Mutating a minibinder against a histidine kinase domain

The target is a signal transduction histidine kinase dimerisation/phosphoacceptor domain-containing protein from Chloroflexota.

Target sequence: MDVTSEIDKLAKCTAELKILAQDDLQRHDLDLIAASIQKFRLNWAERLPPETITPQDRDFLVHKLRTPFNTIVGLSQPGIIEGYQGLDDTQTALYNQIYLTGLAILDYVKSIYTIL

Starting minibinder, 92 residues: SRKLRETAERIFKKLEKMVEKAGVENSQLWNALDIGKAALEEGKITFKAVQRVLNMLERASKDNPALADVLREVKEAKKEVKELEREDEAAQ

The predicted pose of the binder on its target:
């Protein structure tokens, strides 16, 4: 997986949603998603290779890489977005892309760091 | 407001400790807690955002007996935040 490319997809979808959003809570949540994407970029850039990391440092790194996705995935899921005022099919498709891409990156990160 | 931020910090920290103590694996609990933490870190805490985090925690807790203490605390926190909102509106 090209993680940088997938993160760029999340950022693009989030930016498009910020333009389309009509609900104040929705805009607030999109700002949190955007901040979490940037936090992940920084943590990803500073990561240690799996082959050089100690078990204790690995747990901390996986935690730092995973935590932004609790926010990204949590705020893009159907049970949350269905409450936004003015949500349409275009926005729903962008959220689904964020949700599925977010889960895919999370699974990839877990897969490369959890093999001992 | 500053009062809401301080209240939310206290509530979310207490709930995080209670969720850790319960030892239940539930991603929705951690999604809610980390959304709340993100809002505090970005300085974007609002009454609506806090109540939404509490509603997520309530939904995740309501059908699990191992989370009964968490659910009770969430319900008390929702009342506290609602009362704080009324006080804030009255001050305007």
């Amino acid at each position: 997986m090209d993680v940088t490319s997938e993160i760029d997809k999340l950022a693009k979808c989030t930016a498009e949603l910020k333009i389309l959003a009509q609900d104040d809570l929705q805009r607030h949540d999109l700002d949190l998603i955007a901040a979490s994407i940037q936090k992940f970029r920084l943590n990803w850039a500073e990561r240690l290779p799996p082959e050089t990391i100690t078990p204790q440092d690995r747990d901390f790194l996986v935690h730092k890489l995973r935590t932004p996705f609790n926010t990204i995935v949590g705020l893009s899921q159907p049970g949350i977005i269905e409450g936004y005022q003015g949500l349409d099919d275009t926005q729903t498709a962008l959220y689904n892309q964020i949700y599925l891409t977010g889960l895919a990156i999370l699974d990839y990160v877990k897969s490369i760091y959890t093999i001992l | 407001s500053r009062k809401l931020r301080e209240t939310a910090e206290r509530i979310f920290k207490k709930l995080e400790k209670m969720v850790e103590k319960a030892g239940v694996e539930n991603s929705q609990l951690w999604n809610a807690l980390d959304i709340g933490k993100a809002a505090l870190e970005e300085g974007k805490i609002t009454f609506k955002a806090v109540q939404r985090v509490l509603n997520m925690l309530e939904r995740a807790s309501k059908d699990n007996p191992a989370l009964a203490d968490v659910l009770r605390e969430v319900k008390e926190a929702k009342k506290e935040v609602k009362e704080l909102e009324r006080e804030d509106e009255a001050a305007q």

The site is mostly helical. One stretch of the target, from L25 to K39, mixes leucines with charged residues such as D29, D31 and K39. Another includes N70, T71, G74 and L75, followed by Q77 and I80. The binder meets them with its second and third helices and the loop between.

All structures and binding effects described here come from computation, not from measurement. Each round tests a mutation on the baseline, the best design so far.

Q: What happens when the binder's third helix takes M56S?

A: Predicted binding is greatly reduced. Methionine rests against target I80, whereas the serine variant has no reliable modelled pose. Serine is short and polar, so it probably cannot replace that hydrophobic contact. M56 stays.

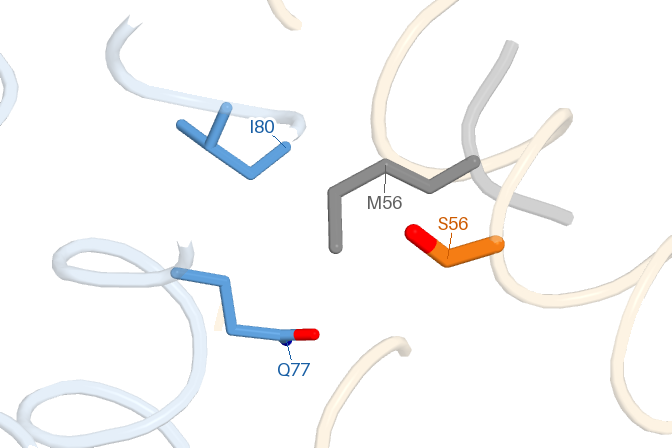
M56S near target Q77 and I80, with the old side chain in gray, the new one in orange and target residues in blue. In every panel, a dashed line is a polar contact in that particular model; some don't hold up in repeat predictions, and the text doesn't count them.

Q: How does A38R, in the binder's second helix, fare?

A: It is predicted to be strongly deleterious. Alanine only grazes target L32 and T71, and with arginine the binder cannot be placed with confidence. Light contact need not mean spare room: a long, charged side chain may have nowhere to go here. The mutation is dropped.

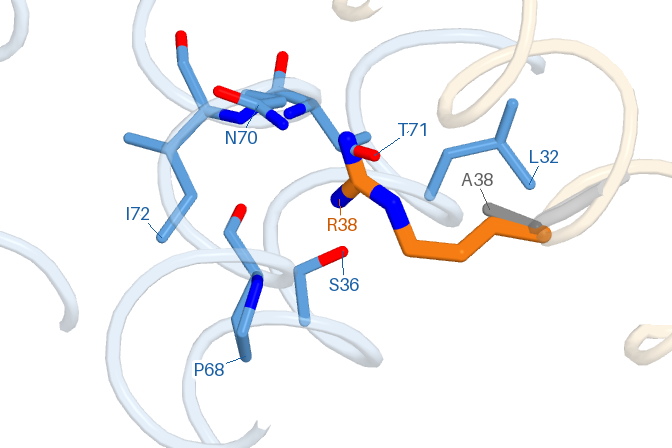
A38R laid onto the earlier design's pose, with target residues including L32, S36 and T71.

Q: What about A38D, with a shorter side chain and the opposite charge?

A: This is also a much poorer predicted binder. Alanine's faint contact with target L32 and T71 gives way to an uncertain pose. Since both charges fare badly, the likely problem is added bulk or the cost of burying a charge of either sign. The baseline is unchanged.

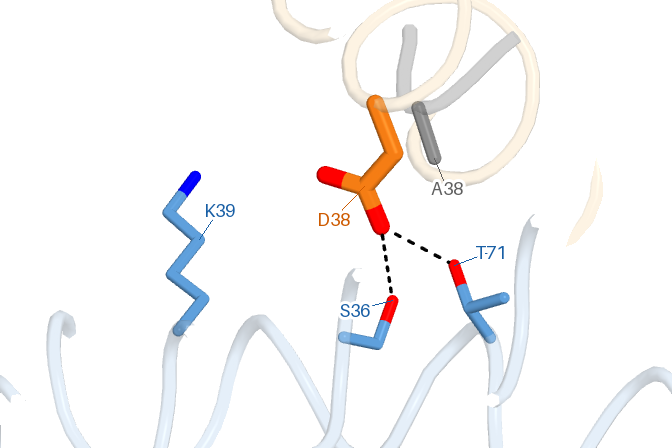
A38D with target S36, K39 and T71.

Q: What does the uncharged, aromatic A38W do?

A: It is expected to reduce affinity sharply, and no dependable complex emerges. Tryptophan could in principle cover target L32 better than alanine, so charge alone cannot explain this position. Limited space would account for all three substitutions. A38 is kept.

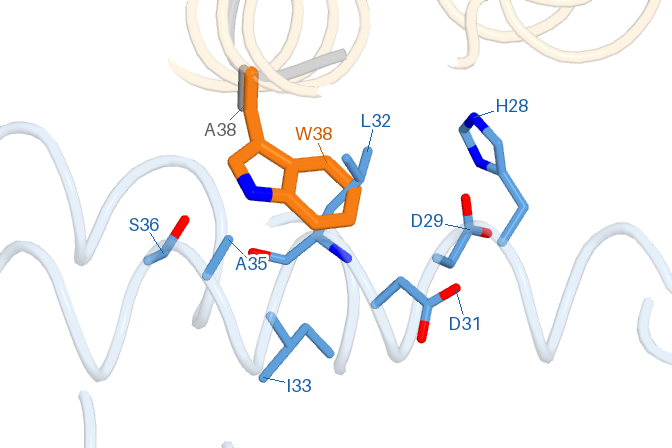
A38W laid onto the earlier design's pose, with target residues including L32, A35 and S36.

Q: What is the effect of E42Q, a helical turn farther along the binder?

A: Predicted binding is weaker. Glutamate lies against target L32 and A35, while glutamine keeps only L32. Nearby, binder K44 stops packing against target D31. The two side chains are similar in size, which suggests that the negative charge helps seat this end of the helix. E42 remains.

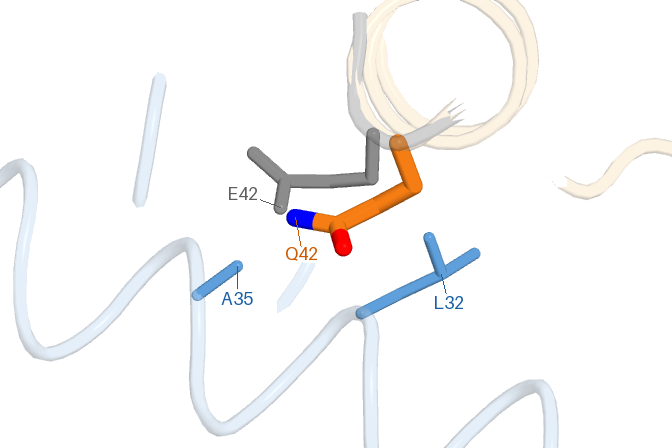
E42Q with target L32 and A35.

Q: How does Q28H, at the other end of the binder's second helix, compare?

A: The variant is a far poorer predicted binder. Glutamine makes a hydrogen bond to target Q77, and with histidine the pose becomes unreliable. Histidine can form hydrogen bonds too, but its rigid ring may not present a donor or acceptor where the flexible amide does. Q28 is retained.

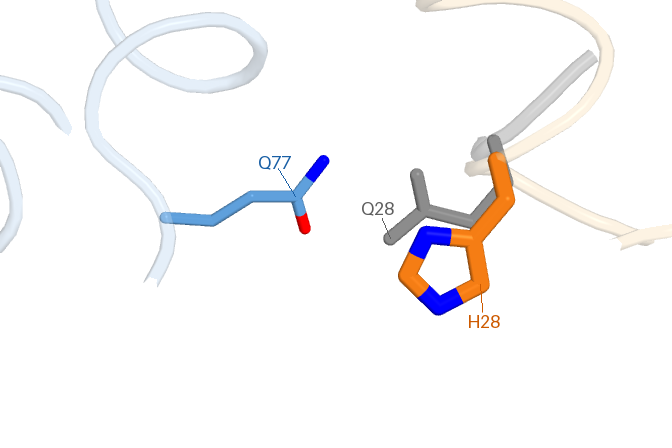
Q28H with target Q77.

Q: What follows from N31A in the same helix?

A: Predicted binding is much weaker. Asparagine sits against target N70 and G74, and the alanine variant has no well-defined placement. Glycine has no side chain, so it leaves a shallow spot on a helix for a partner to fill. Alanine is probably too small to do that. The baseline stands.

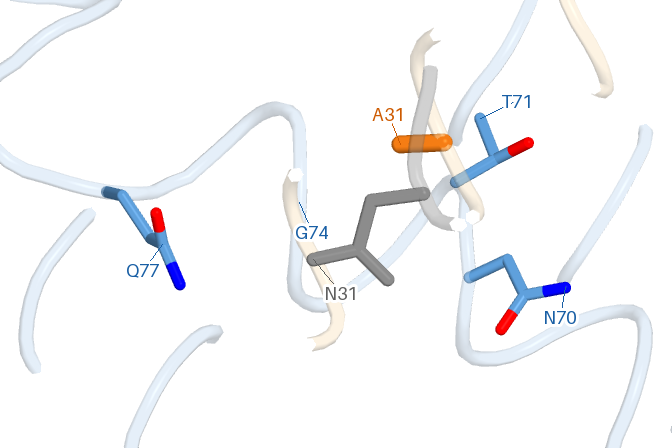
N31A with target N70, T71, G74 and Q77.

Q: What about E16R, a charge reversal in the binder's first helix?

A: It is predicted to be beneficial. Neither glutamate nor arginine makes lasting contact with the target, so the contacts do not explain the gain. An effect on the binder's own fold or overall charge is possible. E16R joins the baseline.

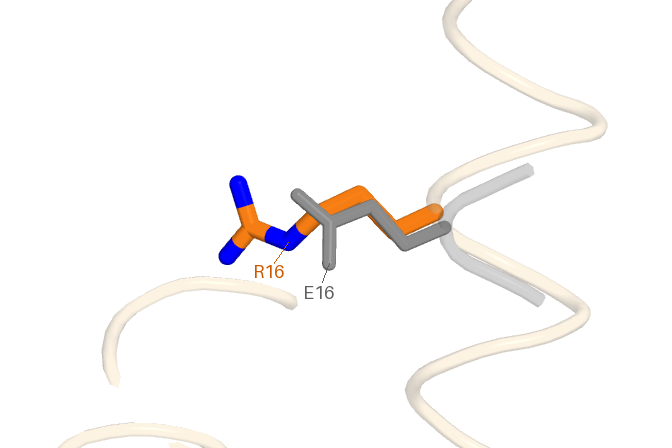
E16R, with no target residue close enough to be drawn.

Q: How does I45V, in the loop after the binder's second helix, turn out?

A: Predicted binding is improved. Valine is one methylene smaller than isoleucine, and neither touches the target consistently. The cause is unclear, though a change here might adjust the loop carrying binder K44, which meets target H28 and D31. The baseline now holds E16R and I45V.

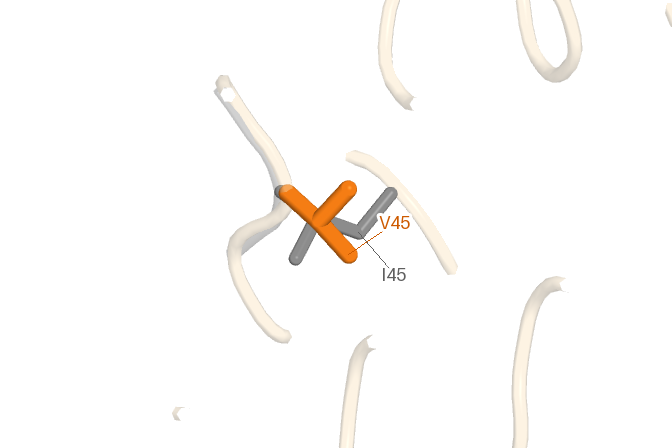
I45V, with no target residue close enough to be drawn.

Q: What happens at binder position 31 with N31Y?

A: This mutation is expected to enhance affinity. Tyrosine keeps asparagine's contacts with target N70 and G74 and extends to V73 and Q77. Its broad ring seems well suited to lying over the glycine and reaching the hydrophobic valine. Together with the alanine result, this suggests that the position rewards surface coverage. N31Y is carried forward with E16R and I45V.

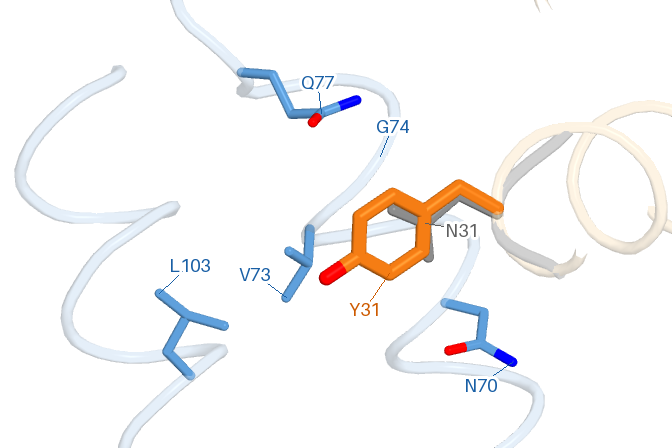
N31Y with target N70, V73, G74, Q77 and L103.

Q: What does tyrosine do a turn away on the binder, in I35Y?

A: Predicted binding is sharply reduced. Isoleucine nestles against target T71, G74 and L75, but the tyrosine variant yields no trustworthy pose. This spot may be more enclosed than the one at binder position 31, leaving little room for a ring and its hydroxyl. I35 stays.

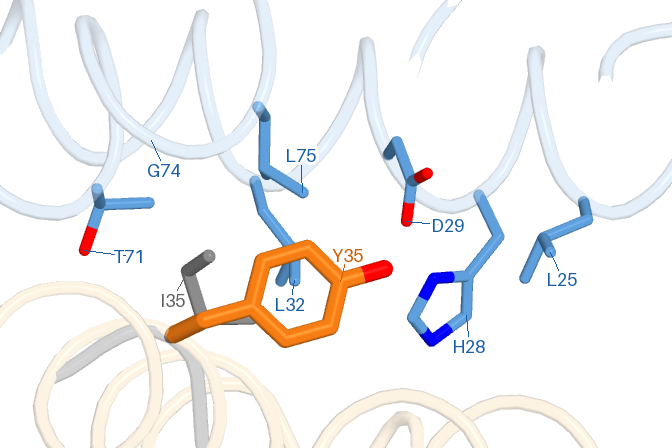
I35Y laid onto the earlier design's pose, with target residues including L32, T71, G74 and L75.

Q: How does the binder respond to the more flexible I35R?

A: The change is predicted to be highly deleterious. Isoleucine's fit against target T71, G74 and L75 is replaced by an unresolved arrangement. Arginine can bend, but it is long and brings a charge to a largely nonpolar patch, and either feature could be costly. It is not adopted.

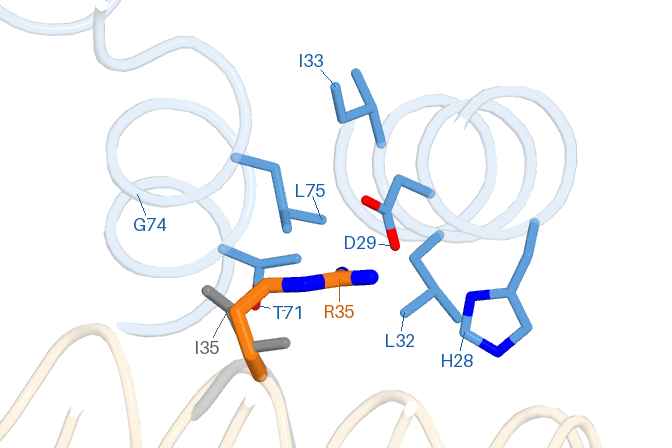
I35R laid onto the earlier design's pose, with target residues including D29, T71, G74 and L75.

Q: And I35L, which swaps isoleucine for its isomer?

A: Predicted binding is again far weaker, and the complex cannot be modelled with confidence. Leucine matches isoleucine in size and is similarly hydrophobic, but it branches one carbon farther from the backbone. The surface formed by target T71, G74 and L75 therefore appears to select for shape as well. The baseline keeps I35.

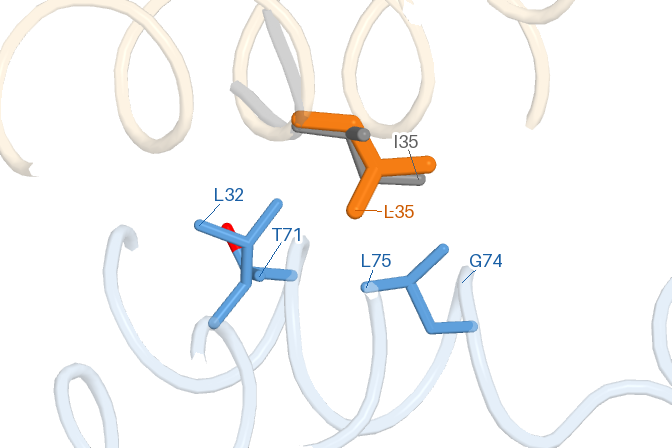
I35L laid onto the earlier design's pose, with target L32, T71, G74 and L75.

Q: What is the result of R52H in the binder's third helix?

A: It is expected to reduce affinity greatly. Arginine forms a salt bridge with target D29 in the baseline, while the histidine variant has no settled pose. Histidine is shorter and mostly uncharged at neutral pH, so it probably lacks both the reach and the charge for this pairing. R52 remains.

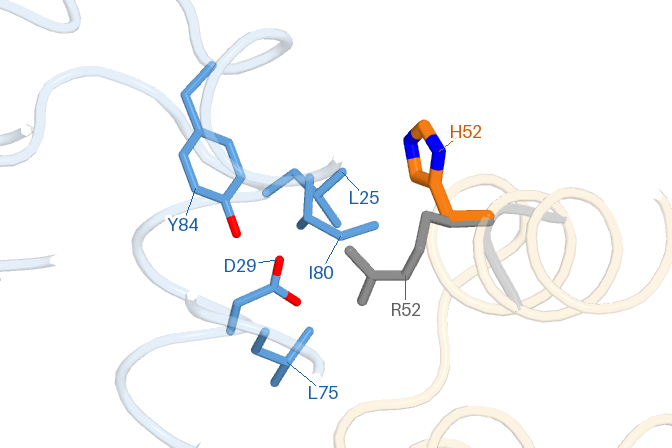
R52H laid onto the earlier design's pose, with target residues including L25 and D29.

Q: How does A38E fare on the current baseline?

A: It makes a much poorer predicted binder. Alanine now sits against target T71, and glutamate leaves the binder's placement in doubt. Target K39 is nearby, but any attraction to it seems insufficient. As with arginine, aspartate and tryptophan, crowding is a plausible cause. A38 stays.

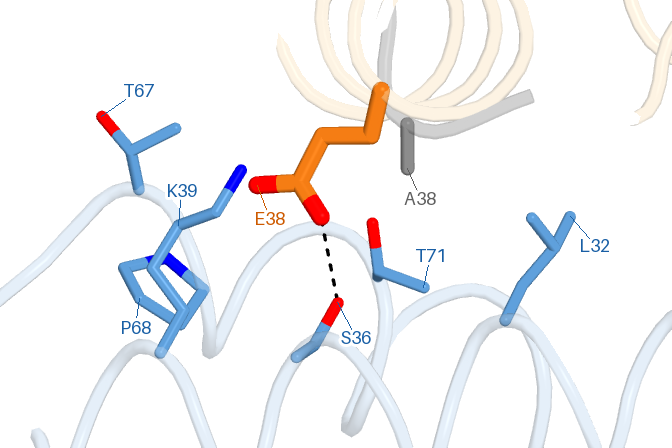
A38E with target residues including L32, K39 and T71.

Q: What does I35F, an aromatic ring without a hydroxyl, do for the binder?

A: Predicted binding is heavily reduced. No reliable pose takes the place of isoleucine's packing against target T71, G74 and L75. Tyrosine's hydroxyl is thus unlikely to be the whole problem in I35Y, and a shape mismatch fits every replacement tried here. The baseline is unchanged.

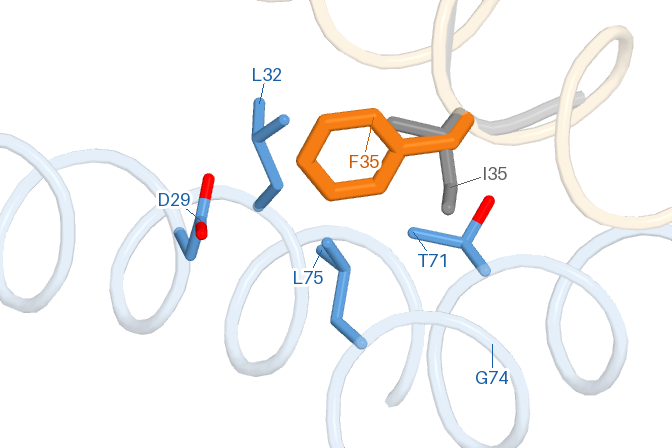
I35F laid onto the earlier design's pose, with target residues including T71, G74 and L75.

Q: What happens with E41R, a charge reversal in the binder's second helix?

A: It is predicted to be strongly deleterious. Glutamate makes a salt bridge with target K39, and with arginine the pose is uncertain. The mutation probably turns an attraction into a repulsion between positive charges. E41 is kept.

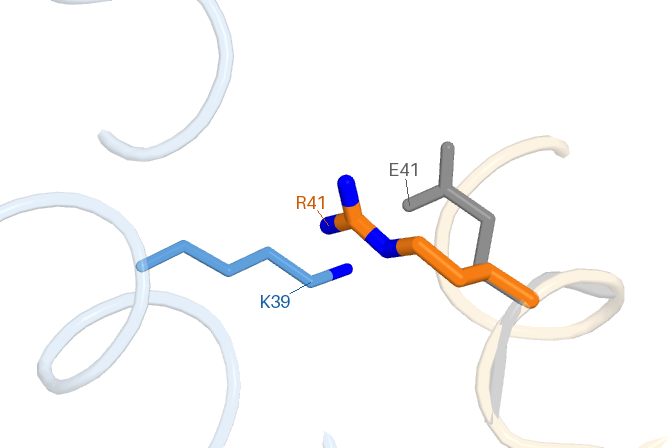
E41R laid onto the earlier design's pose, with target K39.

The best design overall combines E16R, N31Y and I45V. It is a far better predicted binder than the starting design, and its interface is modelled with confidence.

Final sequence: SRKLRETAERIFKKLRKMVEKAGVENSQLWYALDIGKAALEEGKVTFKAVQRVLNMLERASKDNPALADVLREVKEAKKEVKELEREDEAAQ

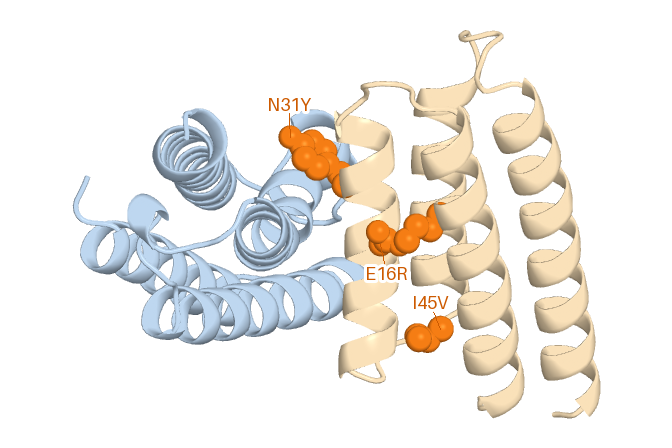
The whole final complex, with the target in pale blue, the binder in pale orange and the side chains that differ from the start as orange spheres.

Against this target, the predictions favor a closely fitted second helix. Binder position 35 prefers isoleucine against target T71, G74 and L75, and position 38 prefers a small alanine beside target T71. Position 31 benefits from a broad side chain, with tyrosine covering target N70, V73, G74 and Q77. On the third helix, hydrophobic M56 is favored against target I80.

Around that packing, the predictions favor matched polar partners: binder Q28 for target Q77, binder R52 for target D29, and binder E41 for target K39. In the final model, binder E42 also pairs with target K39 while resting on L32 and A35. Binder D34 hydrogen bonds with target N70 and T71, binder K44 pairs with target D31, and binder K48 lies against target L25, although these three positions are untested. Away from the interface, R16 and V45 are preferred for reasons the contacts do not reveal.

The changes to avoid in the binder, according to the predictions, are enlarging A38, reshaping I35, shrinking the side chains at 31 or 56, putting histidine at 28 or 52, reversing the charge at 41 and neutralizing it at 42.